Q: A phenylalanine sits among the polar loops of this site on amicyanin, a bacterial copper protein. What does an antibody Fv need to bind there?

The target is: MLSSAITAPVTAADSSQITIQSFAFSPQDITVPIGTTVTWTNRDQEIHQVVSATKTFRSAALDTGDAFSYAFTAAGTFQYTCTLHPHMTGTVHVVAKP

The starting Fv is: VH: QVQLQQSGAELSKPGASVKMSCKASGYDFTSAYMHWIKQRPGQGLEWIGYIQPVINKIEYNQNFKDKATLTADKSSSTAYMELSSLTSEDSAVYYCARGFGTKDYWGQGTTLTVSS VL: DIQLTQSPSSLAVSAGDNVTMSCKSSQSLFLEEIDIIMLAWYQQKPGQSPKLLIYWASKRASGVPDRFTGSGSGTDFTLTISRVQVEDLAIYYCHQQYSGPTFGGGTKLEIK

A model of the two together, with the target as the first chain:
Amino acid sequence: MLSSAITAPVTAADSSQITIQSFAFSPQDITVPIGTTVTWTNRDQEIHQVVSATKTFRSAALDTGDAFSYAFTAAGTFQYTCTLHPHMTGTVHVVAKP
Amino acid sequence: QVQLQQSGAELSKPGASVKMSCKASGYDFTSAYMHWIKQRPGQGLEWIGYIQPVINKIEYNQNFKDKATLTADKSSSTAYMELSSLTSEDSAVYYCARGFGTKDYWGQGTTLTVSS
Amino acid sequence: DIQLTQSPSSLAVSAGDNVTMSCKSSQSLFLEEIDIIMLAWYQQKPGQSPKLLIYWASKRASGVPDRFTGSGSGTDFTLTISRVQVEDLAIYYCHQQYSGPTFGGGTKLEIK
């Protein structure tokens, strides 16, 4: 059986959602087209933060129910984490529109 | 509603061990730390440590590293603390707490009495 | 270890008075990564578990009356209780979660 291409699912909308729950980003990896706004919502009972490895985006502290949004205007791979919990990691793959 | 229900009072002898429990309900047990706090009669609050139940990550106050052992059972949403080599200095009320952020919930406390 | 020193250790006032108590930290509690001051105030009434009053130095927890005010930055923090009421009889603790959570020694408030 041939392996599928190693791409995360491409979300077709101009917005996409990531949930912060149980000290994890869900989905952990997403693929979105240029122009997509990604929204992280904290469902944990602890504060978290979303910050990219390159500091391209950085949220304030996110309490329970708080959200952070960032519009991706350039293609690339954006790794991010919670500074308070360094093992919490995720990736946004931003691709050109077809 | 969030509730932390702690196990009942303990009477123990010096040198023994005791294990107490803290059952959580009303929230996702893996969404928060669980802290343990000691309060001796007429004294202030001492942080013992926390457990992060989702990955069993534990951090202890240095003064309690050789005294307390924290565990958690995700399937029953219950945190445990075992105190070893008991002395009279361990006689106290012990609290579990979900909090130290913007909201807090405390158990009712478990009273431990260590007497010969 | 971050030490929190509270003063005074106790005070007695009449209902209606304003009171101020101090908490001093051995180091800054400002966590730059998230722009938050990791200092909280707890109230413990006789026979009860502690209850959060103030988080992030100055934010009131849900249901806390506006007569409770936290202030300060860096290492020096205050809790002010305006128009003290009989039910405010308690021990007040400051608490930090910057590194290795610790509590202050407490300030006991008595109402004459």

A: All structures and binding effects here are computed predictions, not laboratory measurements. HC and LC mark the antibody's heavy and light chains, unmarked residues are the target's, and each chain is numbered sequentially. Initially, HC loops face Ser22, Phe23, Asp44 to Glu46, Asp63 and His85, while the first LC loop meets Gln49, Arg58, Ala61, Thr83 and Leu84.

Q: Does HC Y27S/T30Y/S31Q/A32H show enhanced affinity over the start?

A: No, predicted affinity is greatly diminished. HC Thr30, Ser31 and Ala32 originally lie against Ser22 and Asp44 to Glu46. Larger residues may crowd that fit, but the mutant has no reliable pose to inspect.

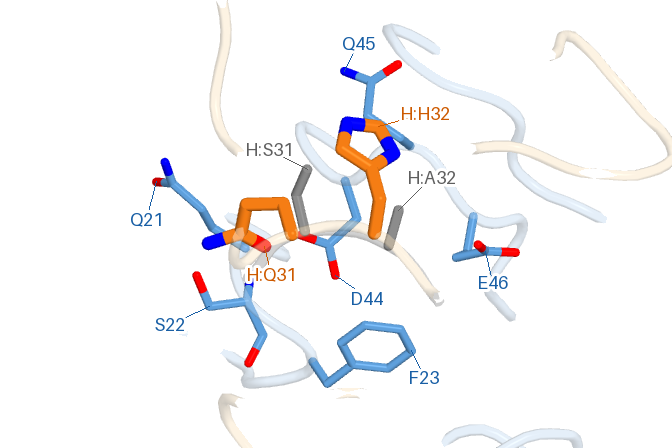
HC S31Q/A32H overlaid on the earlier pose near Asp44, Gln45 and Glu46, with old side chains gray, new ones orange and target residues blue. Only one of the repeated predictions is pictured each time, with dashes for its possible hydrogen bonds; a bond that most other predictions lack is treated as absent in the text.

Q: Can I order HC A32Y/R98N with LC L31R/I36L without worrying about losing binding?

A: No, predicted binding drops sharply. The mutations replace HC Ala32 against Glu46, HC Arg98, which hydrogen-bonds to Gln45, and LC Ile36 against Ala61. The mutant's placement is uncertain, as is the culprit.

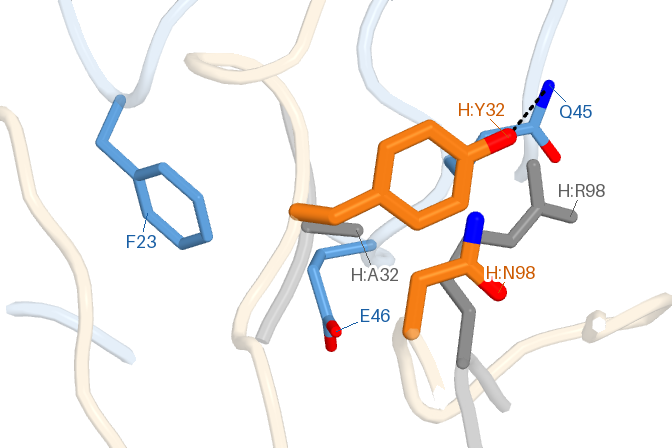
HC A32Y/R98N near Phe23, Gln45 and Glu46.

Q: I need a binder at least as good as the running best. Does HC A32H/Y33K with LC E32D clear that bar?

A: No, it is predicted to fall far short. HC Tyr33 rests on Phe23 and Glu46 and hydrogen-bonds to His85, while LC Glu32 holds Arg58 through a backbone bond. No dependable structure shows what replaces these contacts.

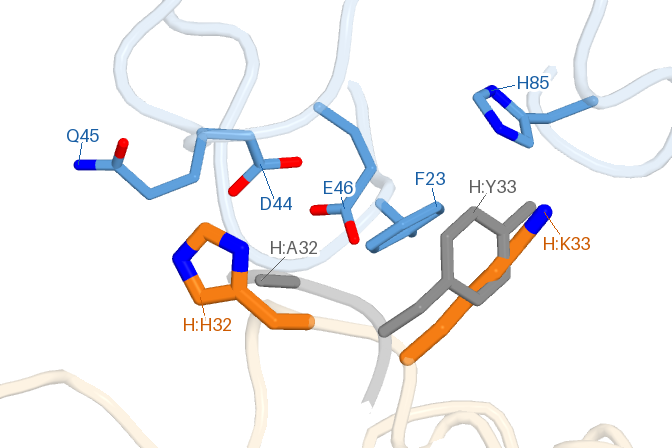
HC A32H/Y33K near Phe23, Glu46 and His85.

Q: Consider HC D28N/Q52Y with LC E33S/I34W. Does it raise, lower or preserve binding?

A: It lowers predicted binding greatly and leaves the pose unresolved. LC Ile34 nestles among Gln49, Ala61 and Leu84, where tryptophan may be too large, though the other mutations could contribute.

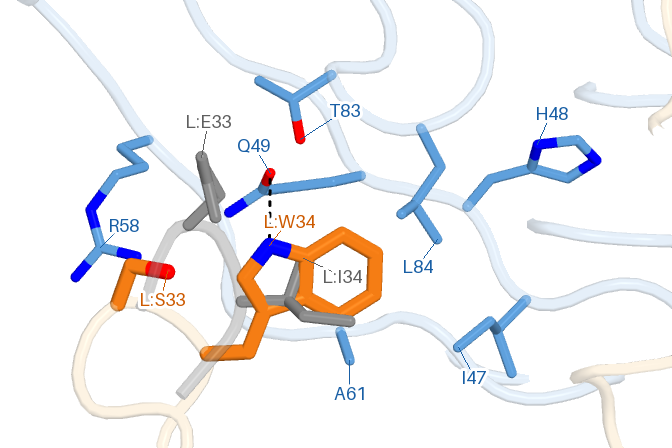
LC E33S/I34W near Gln49, Ala61, Thr83 and Leu84.

Q: Does HC A32I/Y33N/Q52I/T102S enhance affinity?

A: No, modelled affinity is much diminished. The original residues touch Glu46, Phe23, His85 and Asp63, so several anchors change together, and no convincing complex emerges.

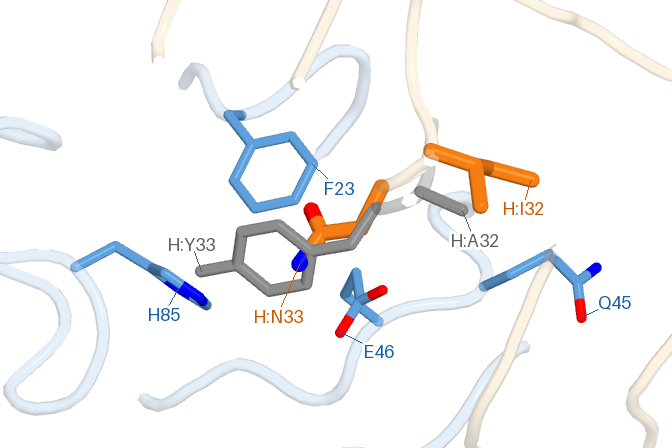
HC A32I/Y33N near Phe23, Glu46 and His85.

Q: Can I safely order HC A32L/Q52E/R98S with LC E33S?

A: No, expect a large drop. HC Leu32 reaches Gln45 and Glu46, but HC Ser98 loses arginine's grip on Gln45. Hydrogen bonds from HC Tyr33 to His85 and HC Thr102 to Asp63 also vanish. Gains, including a salt bridge from HC Lys103 to Asp63, apparently cannot compensate.

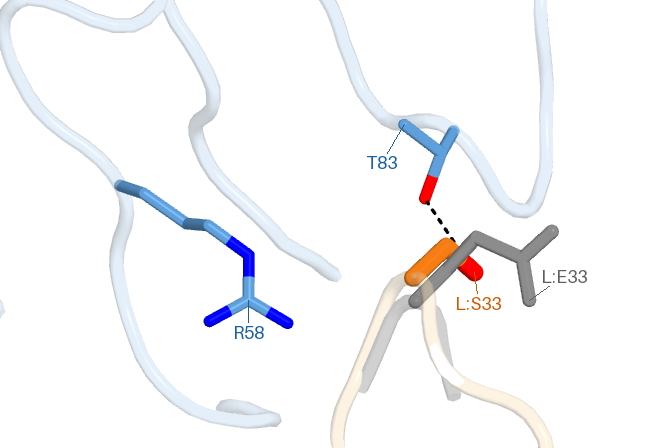
LC E33S near Arg58 and Thr83.

Q: Does HC Y33K/Q52N/K103R with LC E33S at least match the running best?

A: Yes, it is predicted to surpass it, and all four mutations carry forward. HC Lys103 has no lasting contact, whereas HC Arg103 forms a salt bridge with Asp63, plausibly because its broad guanidinium group suits a carboxylate. HC Lys33 gives up the His85 bond but still touches Phe23 and Glu46, HC Asn52 stays on Phe23, and LC Ser33 keeps the backbone bonds to Gln49 and Arg58. No single mutation can take the credit.

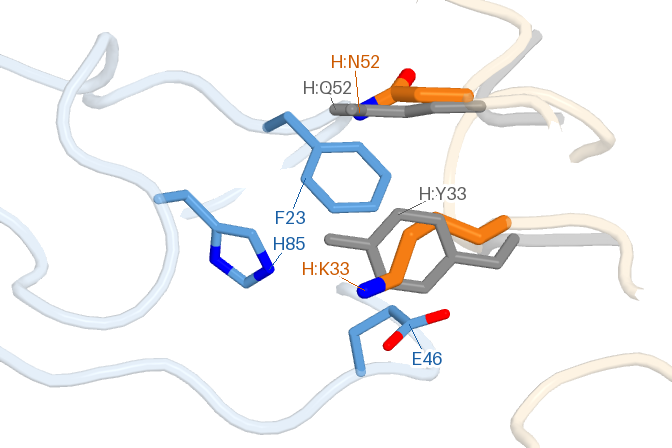
HC Y33K/Q52N near Phe23, Glu46 and His85.

Q: What does HC R103I with LC L31P/I34L/D35S do to binding?

A: It lowers it steeply in the prediction, with no trustworthy pose. The running best has salt bridges from HC Arg103 to Asp63 and LC Asp35 to Arg58. Neutral replacements can form neither, and proline may distort the LC loop.

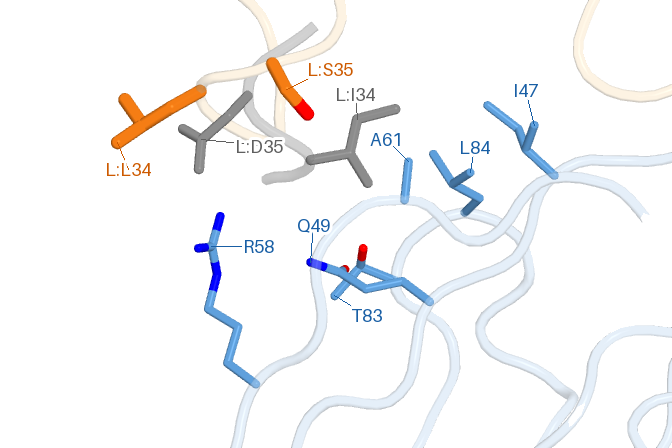
LC I34L/D35S overlaid on the earlier pose near Gln49, Arg58 and Leu84.

Q: Does HC K33R/R103Y with LC D35E show enhanced affinity?

A: No, computed affinity is far lower. HC Arg33 gains a salt bridge to Glu46 and a hydrogen bond to His85, and LC Glu35 keeps the Arg58 bridge. However, HC Arg33 leaves Phe23 and HC Tyr103 loses Asp63, which may matter more.

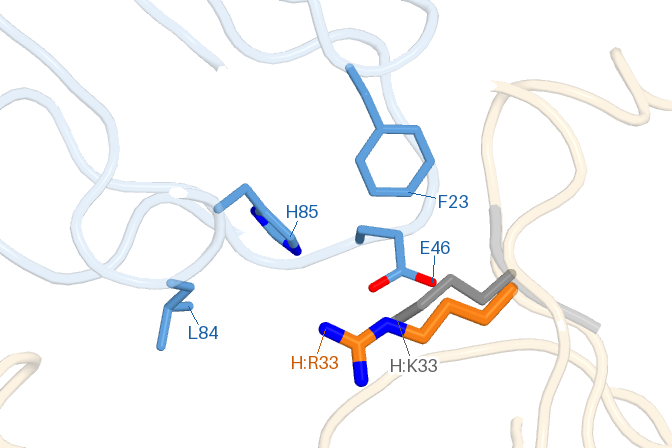
HC K33R near Phe23, Glu46 and His85.

Q: Can I order HC Y27T/T30V/K33Q without risking binding?

A: No, binding is expected to fall heavily. HC Val30 touches Ser22 but lacks threonine's hydroxyl for hydrogen bonding. HC Gln33 keeps lysine's contacts without its positive charge beside Glu46, and HC Arg98 slips off Gln45. Any of these could contribute.

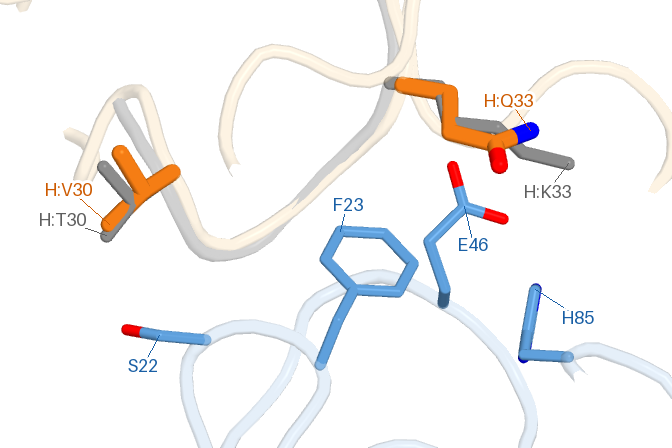
HC T30V/K33Q near Ser22, Phe23 and Glu46.

Q: Is HC N52W/R98I with LC D35E at least as good as the running best?

A: No, it falls short in the prediction. HC Trp52 extends from Phe23 to His85 and His87, and HC Ile98 still meets Gln45. Yet HC Ala32 and Lys33 stop packing against Glu46, so the wider coverage may cost a closer fit.

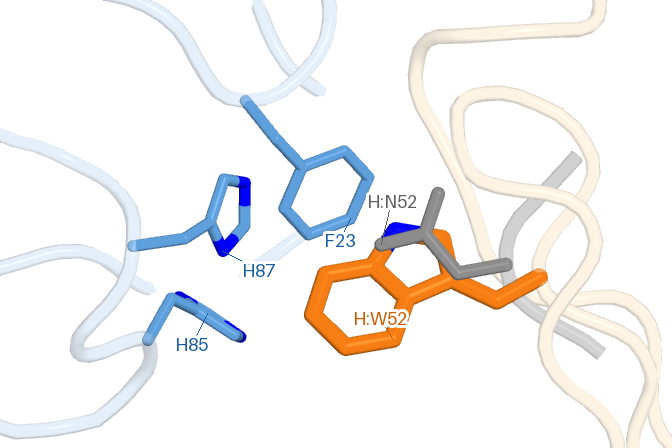
HC N52W near Phe23, His85 and His87.

Q: Consider HC S31A/G99N with LC I34L/D35S. Which way does binding go?

A: Far down, as modelled. HC Asn99 adds a hydrogen bond to the Gln45 backbone, but HC Ala31 loses Asp44, HC Ala32 loses Glu46, and LC Ser35 gives up the Arg58 bridge. LC Leu34 still occupies isoleucine's patch, suggesting the trouble lies elsewhere.

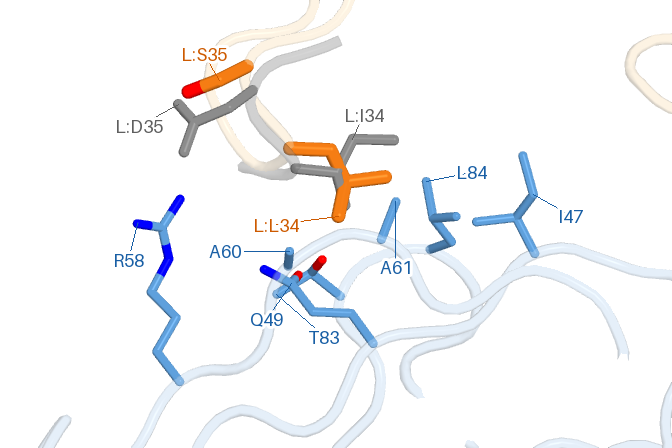
LC I34L/D35S near Gln49, Arg58, Ala61 and Leu84.

Q: Is affinity enhanced by HC D28N/S31L/A32Y/T102R?

A: No, predicted affinity is greatly diminished, and the pose is uncertain. Bulky residues again replace HC Ser31 and Ala32 beside Asp44 to Glu46, perhaps keeping the two backbones from hydrogen bonding.

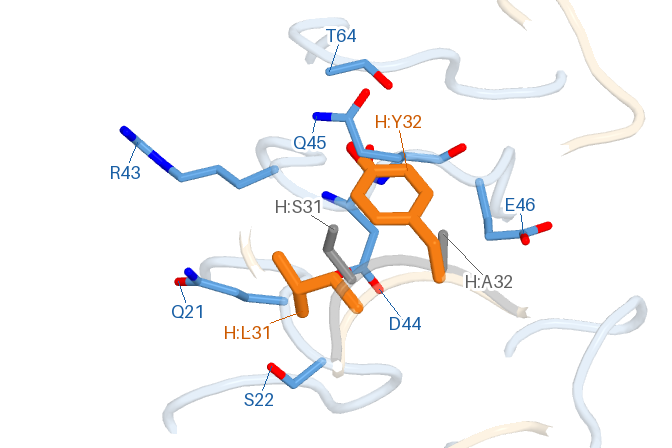
HC S31L/A32Y overlaid on the earlier pose near Asp44, Gln45 and Glu46.

Q: Can I order HC V54A/T102P with LC L31R and keep binding?

A: Yes, binding is predicted to improve, making this the running best. HC Val54 touches only Ser22, while alanine also meets Phe23, perhaps because a smaller side chain lets the loop settle closer. LC Ser33 gains a hydrogen bond to Thr83. HC Pro102 and LC Arg31 only graze the target, like their predecessors, so contacts do not explain their share.

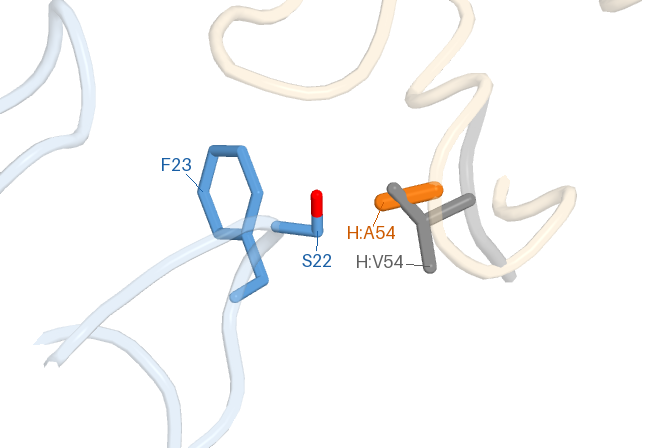
HC V54A near Ser22 and Phe23.

Q: Does HC I55V with LC S33V/I34M clear the bar?

A: Yes, it roughly matches the running best in predicted binding, but is not carried forward. HC Val55 loses His87. LC Val33 trades hydrogen bonds to Thr83 and Arg58 for packing against Val51 and Arg58, and LC Met34 covers the same patch as isoleucine. Gains and losses seem to balance.

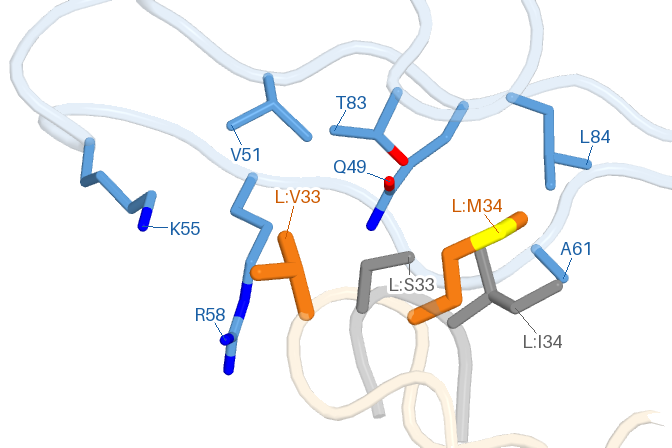
LC S33V/I34M near Gln49, Val51, Arg58 and Leu84.

Q: Which design is best overall?

A: The one carrying HC Y33K/Q52N/V54A/T102P/K103R and LC L31R/E33S, predicted to bind far better than the start through a confidently modelled interface.

Its sequence is: VH: QVQLQQSGAELSKPGASVKMSCKASGYDFTSAKMHWIKQRPGQGLEWIGYINPAINKIEYNQNFKDKATLTADKSSSTAYMELSSLTSEDSAVYYCARGFGPRDYWGQGTTLTVSS VL: DIQLTQSPSSLAVSAGDNVTMSCKSSQSLFRESIDIIMLAWYQQKPGQSPKLLIYWASKRASGVPDRFTGSGSGTDFTLTISRVQVEDLAIYYCHQQYSGPTFGGGTKLEIK

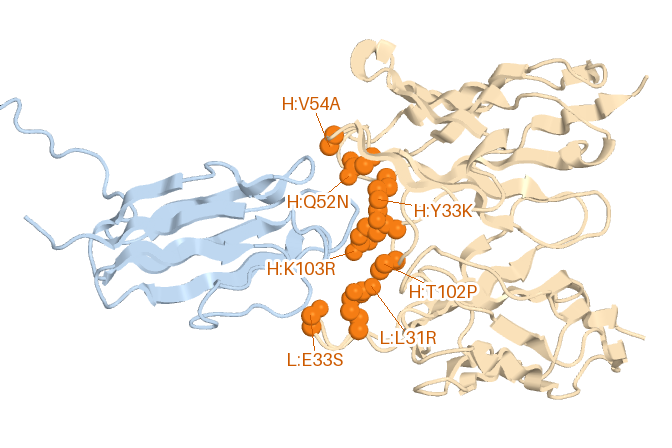
The final complex, with the target pale blue, the binder pale orange and side chains that differ from the start as orange spheres.

Q: What does this target want from a binder?

A: The mutations come in groups, so each preference is an inference. The predictions favor small residues at HC 30 to 32: threonine bonding to Ser22, then serine and alanine close against Asp44 to Glu46. They favor lysine at HC 33 beside Glu46, arginine at HC 98 on Gln45 and arginine at HC 103 paired with Asp63, with compact HC Asn52 and Ala54 around Phe23.

On the LC side, they favor backbone bonds to Gln49 and Arg58, and a medium hydrophobic residue, isoleucine or methionine, at LC 34 against Ala61 and Leu84. They argue against bulk at HC 31 and 32, tryptophan at LC 34, and removing the charge at HC 33, 98 or 103 or at LC 35.